# Minibinder mutations against Stenotrophomonas RNA polymerase sigma70

The starting design was a 63-residue minibinder modelled against sigma70 from Stenotrophomonas, in a form that may represent only one domain.

Target sequence: MHPLWSDVQLHLPRVWRTVRAYERDRSAQEDLVQEILLAVWQGLPRLRDPARLPAYMLRIAHNLGASHVRQAVRSTDRSPLDQEAMESIADASSDPGEVDTQWLLDALRLIPLPQRQVLLLQLEGFDYKEIAEMLGISTDNVGVRAHRARKALQEIHDGHQ

Starting binder sequence: MSEFEKYRRSKEGFEYLSRGFDRIREAFIALMSGDESVSREEASEILKLLIEFMEEIERRERR

Predicted complex (target, then binder):
Amino acid sequence: MHPLWSDVQLHLPRVWRTVRAYERDRSAQEDLVQEILLAVWQGLPRLRDPARLPAYMLRIAHNLGASHVRQAVRSTDRSPLDQEAMESIADASSDPGEVDTQWLLDALRLIPLPQRQVLLLQLEGFDYKEIAEMLGISTDNVGVRAHRARKALQEIHDGHQ
Amino acid sequence: MSEFEKYRRSKEGFEYLSRGFDRIREAFIALMSGDESVSREEASEILKLLIEFMEEIERRERR
């Protein structure tokens, strides 16, 4: 219907990757993706430059993803998951091939949100200037956050050896 | 001396690092999507290479 909607679908994998970095539960991921796509669709008529579509979509994805994480933190102090569910989550798999995907995503979710946002946007191919515009911060601040994200990744790598 | 360090200081090195970063980025993205099964050792190597590319980007951005 909207002329850019097929272009949105081309970038849908970027939205899923972002959501997986903010949320572990598949059902909650699906809800978050739907929320992001609704917000994208509502703002599409104001988007003047089609070349800015991926940046526009991911700005929304990261805003809603960060908000989602903050809400989840506030909620967890009221519901200690039962011991069996938490133990099941913690012991998903230790086999060579399968463990690598989940441990990495779990580690990324522990990176503080400002650094996580910059890291994920770098992974999507945005440079420092583009990230600064998307997040509304200075290029110097992007550099500081990128440095901290790299240090966090180094600690993850060193700890998992 | 690693090939990273050999190429860091030249224009050709930057162009190769940019292409190498895209390939490592795509490998890391595949890991995040669960599309491929990789060993713990392979995932560790991908993460190490990502860290090295980020470090080089930081150094070039400081100039």

The binder rested on the target through two helices. On one, Phe28, Leu31 and Met32 covered a patch formed by target Leu104, Leu105, Leu108 and Leu123. On the other, Leu47, Leu50, Ile51 and Met54 lay along target Leu119, Leu123 and the helix running from Ala149 to His157.

All structures and outcomes here came from computational prediction, and none was measured in an assay. Each variant was built on and compared with the current lead, initially the starting design. Mutations always refer to the binder.

## Arg25Ser + Ala43His + Glu55Gln

Arg25 hydrogen-bonded to the backbone of target Leu123 and touched Glu124 and Gly125. Ala43 grazed target Trp103, and Glu55 lay against Arg150. The variant ranked far lower, with no reliable binding arrangement. Serine was probably too short to replace arginine's backbone bond, although any of the three mutations could have contributed.

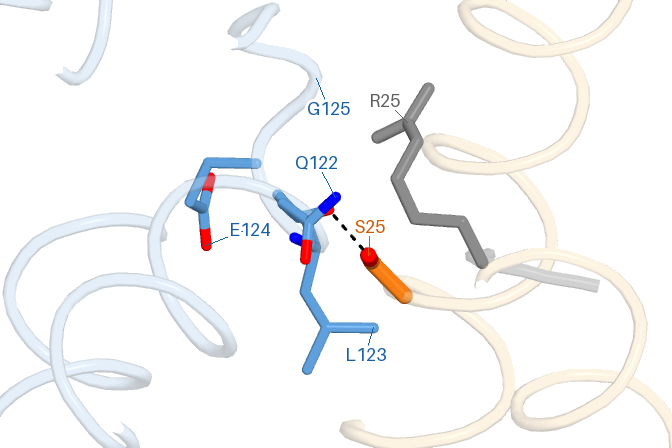
Arg25Ser beside target Gln122 to Gly125, with the old side chain gray, the new one orange and target residues blue. These views use one predicted model apiece and draw its polar contacts as dashes; the discussion ignores those that don't recur across predictions.

## Val38Trp + Leu47Gln + Ile51Thr

Loop residue Val38 brushed target Pro96, Gly97 and Asp100. Leu47 contacted target Leu153 and His157, while Ile51 met Arg150, Leu153 and Gln154. These mutations were predicted to weaken binding greatly, and the complex became uncertain. Making both helix positions polar may have spoiled the cover over Leu153, though the bulky loop tryptophan was another suspect.

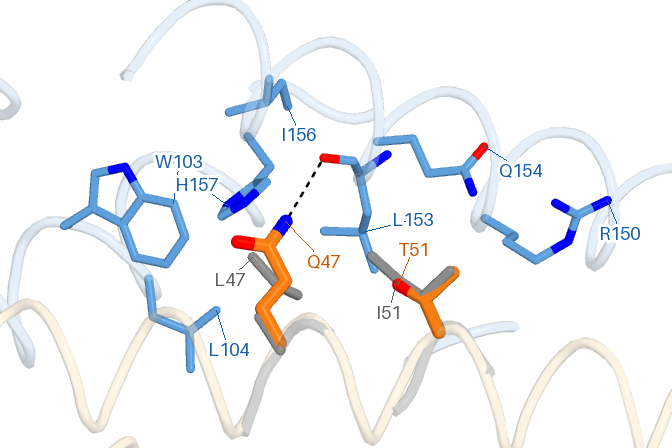
Leu47Gln + Ile51Thr with target Trp103, Arg150, Leu153 and His157.

## Leu31Gln

Leu31, on the first contact helix, rested against target Leu104. Glutamine here was predicted to impair binding. It kept that contact, touched Thr101 and hydrogen-bonded to the target backbone at Asp100 and Thr101. Binder Met32 also reached target Arg17, and Ala43 and Leu47 reached Trp103. These gains apparently did not repay the cost of shielding a polar amide from water beside a leucine.

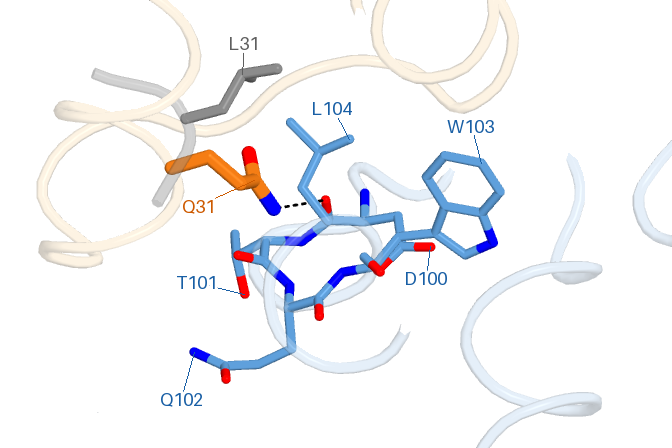
Leu31Gln beside target Asp100, Thr101 and Leu104.

## Phe28Arg + Arg40Trp + Leu47Phe

Phe28 covered target Leu104, Leu108 and Leu123. Arg40 touched target His160 and bonded through its backbone to Asp100, and Leu47 met Leu153 and His157. This combination ranked much lower and could not be placed with confidence. A charge among the target's leucines was a plausible cause, but its effect was not separated from those of the new aromatic rings.

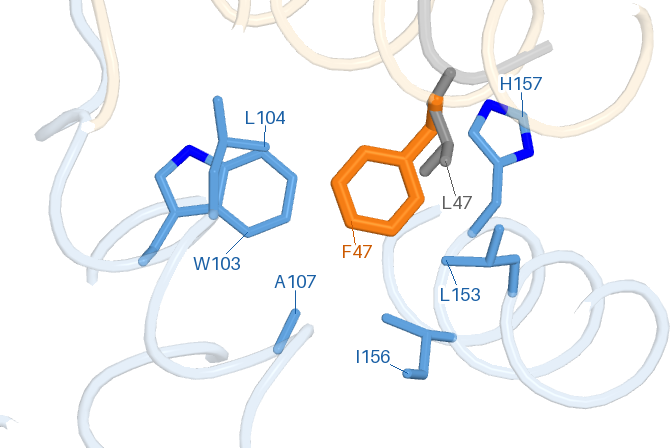
Leu47Phe with target Trp103, Leu104, Leu153 and His157.

## Gly34Ala

Gly34 sat in a binder loop, only just reaching target Thr101. Alanine left the ranking essentially unchanged, and the lead was retained. The contact stayed marginal, suggesting that the added methyl group neither filled a pocket nor got in the way.

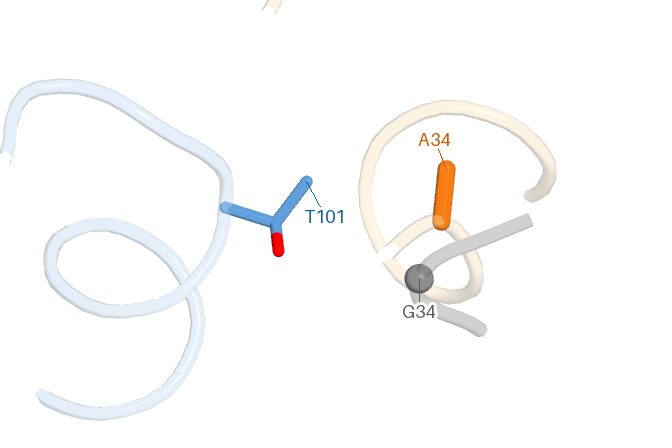
Gly34Ala next to target Thr101.

## Met54Tyr

Met54, on the second contact helix, nestled among target Leu119, Ala149 and Arg150. Tyrosine was predicted to weaken binding sharply, leaving no trustworthy model of the complex. Its broad, rigid ring and polar tip probably did not fit the space occupied by a slim, nonpolar chain.

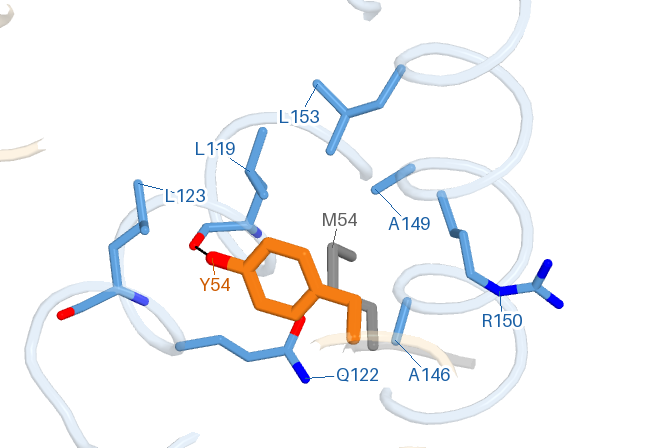
Met54Tyr among target Leu119, Ala146, Ala149 and Arg150.

## Leu47Glu + Ile51Pro + Glu61Trp

Leu47 and Ile51 flanked target Leu153, while Glu61, near the binder's end, touched target Tyr128. The variant ranked far below the lead, and its placement was unresolved. Proline tends to disrupt helices and glutamate is costly to bury, so either could have been responsible. The effect of tryptophan remained unknown.

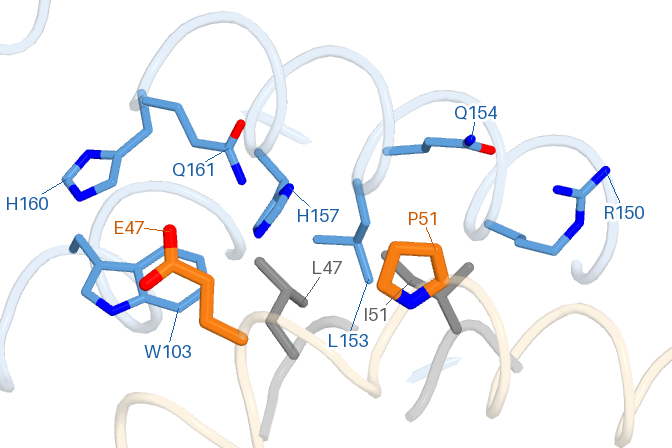
Leu47Glu + Ile51Pro facing target Arg150, Leu153, Gln154 and His157.

## Leu31Gln + Leu50Gly + Glu61Met

Leu31 contacted target Leu104, Leu50 spanned Leu123 and Leu153, and Glu61 met Tyr128. Together the mutations were predicted to impair binding severely, with no dependable interface. Leu31Gln alone had cost less, implicating the additions. Glycine seemed the likelier problem, since it removes a hydrophobic side chain and favors helices poorly.

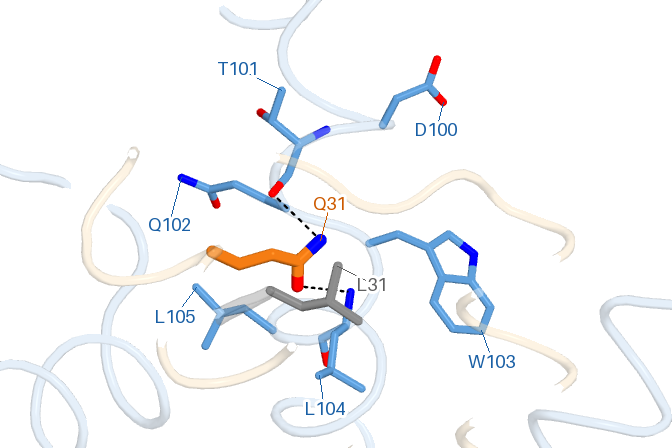
Leu31Gln near target Asp100, Thr101, Leu104 and Leu105.

## Leu47Val

Leu47 lay against target Leu153 and His157. With valine, the design ranked about level with the lead and was not carried forward. Val47 kept His157 but lost Leu153. Elsewhere, the backbone of binder Met32 bonded to target Arg20, and Glu55 formed a salt bridge with Arg150. Either the lost contact mattered little or these gains offset it.

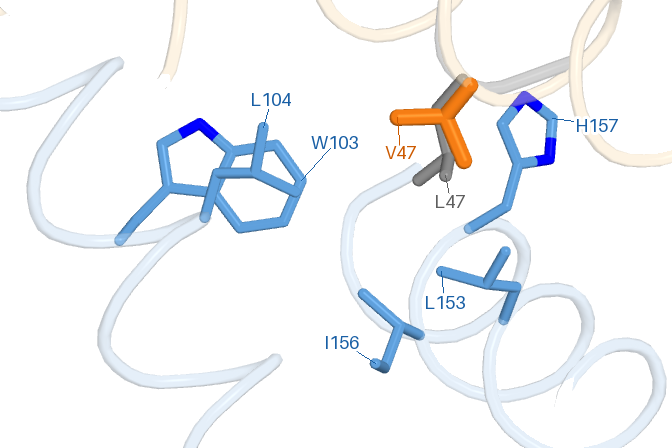
Leu47Val with target Trp103, Leu153 and His157.

## Met54Asn

Met54 occupied the site between target Leu119, Ala149 and Arg150. Asparagine ranked far lower and yielded no credible bound structure. A short polar amide presumably left this largely nonpolar site underfilled. Taken with the tyrosine result, this suggested that both shape and hydrophobicity mattered.

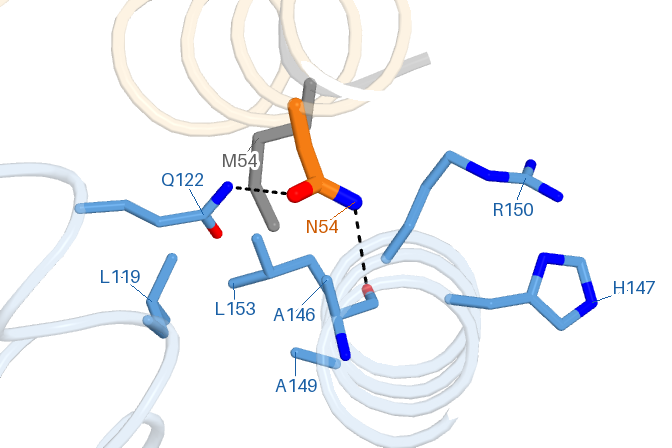
Met54Asn among target Leu119, Ala149, Arg150 and Leu153.

## Ile51Asp

Ile51 sat against target Arg150, Leu153 and Gln154. Aspartate was predicted to weaken binding drastically, and no convincing complex emerged. Despite the nearby positive charge, the position probably needed a nonpolar group to cover Leu153 and the hydrocarbon portions of its neighbors.

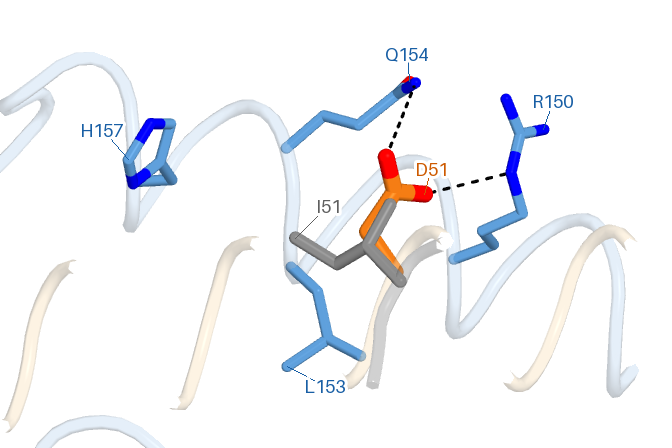
Ile51Asp facing target Arg150, Leu153 and Gln154.

## Met32Phe + Lys48His + Ile51Val

Met32 touched target Leu105 and Leu108, Lys48 touched His157, and Ile51 met Arg150, Leu153 and Gln154. The variant ranked lower. All three positions kept their partners, Phe32 added target Arg17, Ala21 and Leu120, and binder Leu47 reached Trp103. The contacts did not explain the decline, and no single mutation could be blamed.

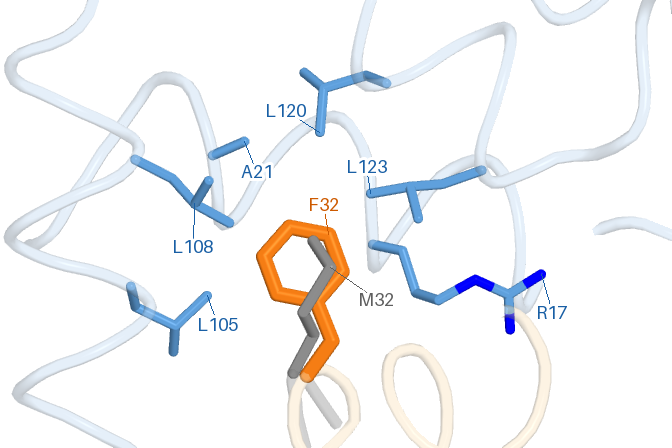
Met32Phe with target Arg17, Ala21, Leu105, Leu108 and Leu120.

## Arg25Tyr + Val38Asn + Glu55Thr

Arg25 bonded to the backbone of target Leu123, Val38 skimmed the loop around Gly97, and Glu55 touched Arg150. A large weakening of binding was predicted, and the binder's position became unreliable. Arg25 had now been replaced in two sharply lower-ranked variants, hinting that its hydrogen bond mattered, though both also altered Glu55.

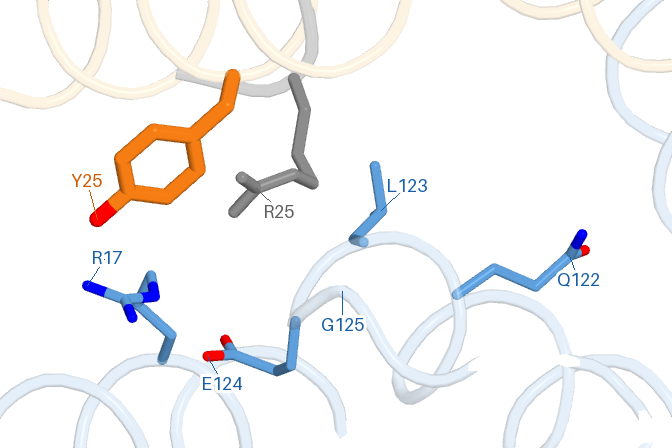
Arg25Tyr, laid onto the earlier design's pose, near target Leu123, Glu124 and Gly125.

## Ser33Asp

Ser33, at the end of the first contact helix, made only glancing contact with target Arg17 and Arg20. Aspartate was predicted to strengthen binding, and this variant became the current lead. Asp33 formed salt bridges with both arginines, and binder Met32 also came against Arg17. The likely benefit was charge pairing at the interface rim, achieved without giving up a hydrophobic side chain.

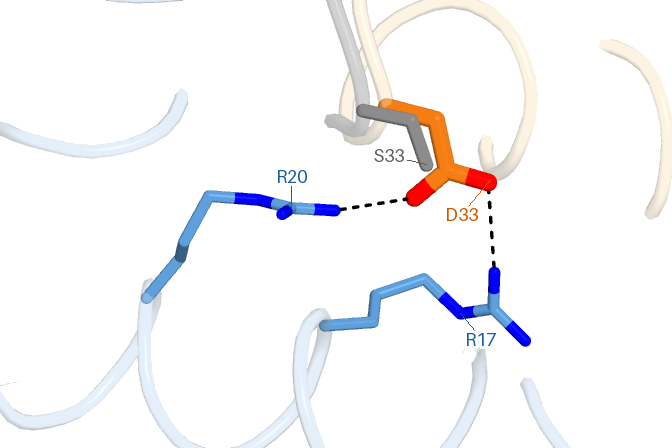
Ser33Asp beside target Arg17 and Arg20.

## Glu55Ser

In the lead carrying Asp33, Glu55 lay against target Arg150 without a salt bridge. Serine made no appreciable difference to predicted binding and was not adopted. It still touched Arg150, suggesting that glutamate's length and charge had contributed little.

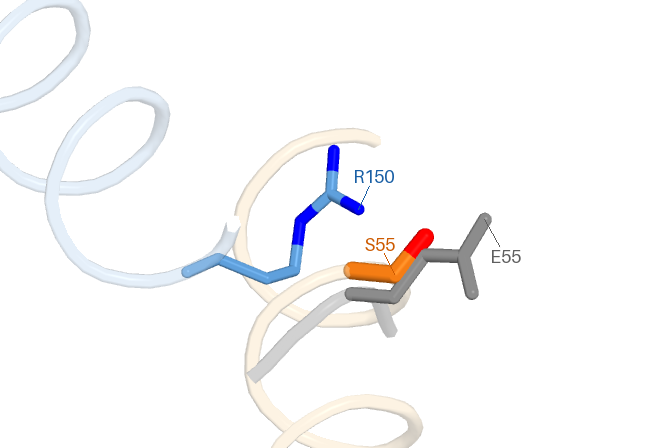
Glu55Ser next to target Arg150.

## Met32Gly + Val38Ile + Arg40Val

Met32 contacted target Arg17, Leu105 and Leu108, and Val38 grazed Asp100. Arg40 now hydrogen-bonded to the target backbone at Ser93 and His160. The variant ranked well below the lead, by a large margin, and had no well-defined binding mode. Glycine would have uncovered the leucines and valine could not reproduce arginine's side-chain bonds, so either loss may have mattered.

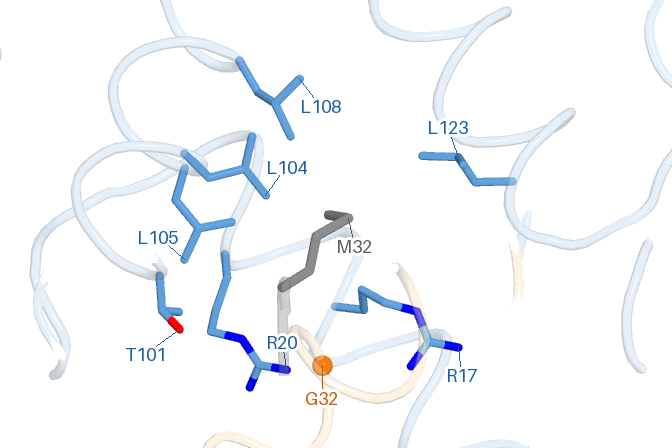
Met32Gly, laid onto the earlier design's pose, with target Arg17, Leu105 and Leu108.

## Phe28Val + Met54Ile + Glu55Asp

Phe28 covered target Leu104, Leu108 and Leu123. Met54 met Leu119, Ala149, Arg150 and, in this lead, Leu153, while Glu55 touched Arg150. The combination was predicted to improve binding and became the current lead.

Val28 kept only Leu123, but binder Met32 extended to Leu104. Ile54 exchanged Leu153 for Ala146, and Asp55 formed a salt bridge with Arg150. Binder Val38 gained a backbone hydrogen bond with target Val99 and contact with Trp103. Meanwhile, Arg25 lost target Gly125, Leu47 lost Leu153, and Arg40 no longer lay against His160, though it remained hydrogen-bonded. Compact nonpolar side chains and the charge pair may have seated the binder better, but no mutation was isolated.

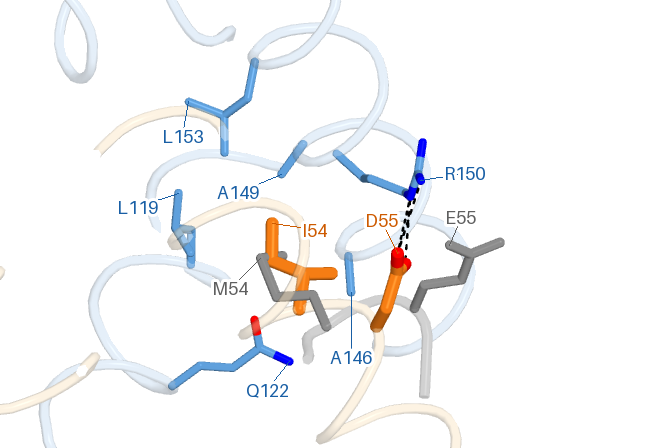
Met54Ile + Glu55Asp with target Leu119, Ala146, Ala149 and Arg150.

## The final design

The best design carried Phe28Val + Ser33Asp + Met54Ile + Glu55Asp. It ranked far higher than the start, with a confidently predicted interface. Asp33 retained its salt bridge to target Arg17, but not the one to Arg20.

Final binder sequence: MSEFEKYRRSKEGFEYLSRGFDRIREAVIALMDGDESVSREEASEILKLLIEFIDEIERRERR

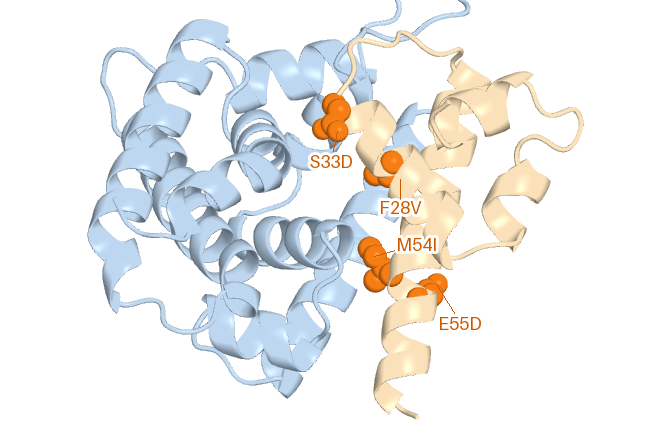
The final complex, with the target pale blue, the binder pale orange and side chains that differ from the start as orange spheres.

## What the target wants from a binder

The predictions favored nonpolar cover over the target's leucines. Binder position 54 suited methionine or isoleucine against target Leu119 and Ala149, and position 51 suited isoleucine against Leu153. Leucine was preferred to glutamine at 31, facing target Leu104. Met32 and Leu50 completed this surface, though they were changed only in combinations. Smaller aliphatic residues could be accommodated: valine was neutral at 47 and appeared at 28 in the best design.

At the rim, the models favored acidic residues facing the target's arginines. Aspartate at binder position 33, by target Arg17, had the clearest support. Aspartate at 55 paired with target Arg150, but its own contribution was unresolved. Binder Arg25 and Arg40 seemed worth keeping for their bonds to the target backbone, again on evidence from combinations.

The predictions argued against tyrosine or asparagine at binder position 54 and aspartate at 51, even with an arginine nearby. More tentatively, they disfavored glycine or proline in the contact helices and charges facing the leucines. Added contacts alone did not ensure stronger predicted binding.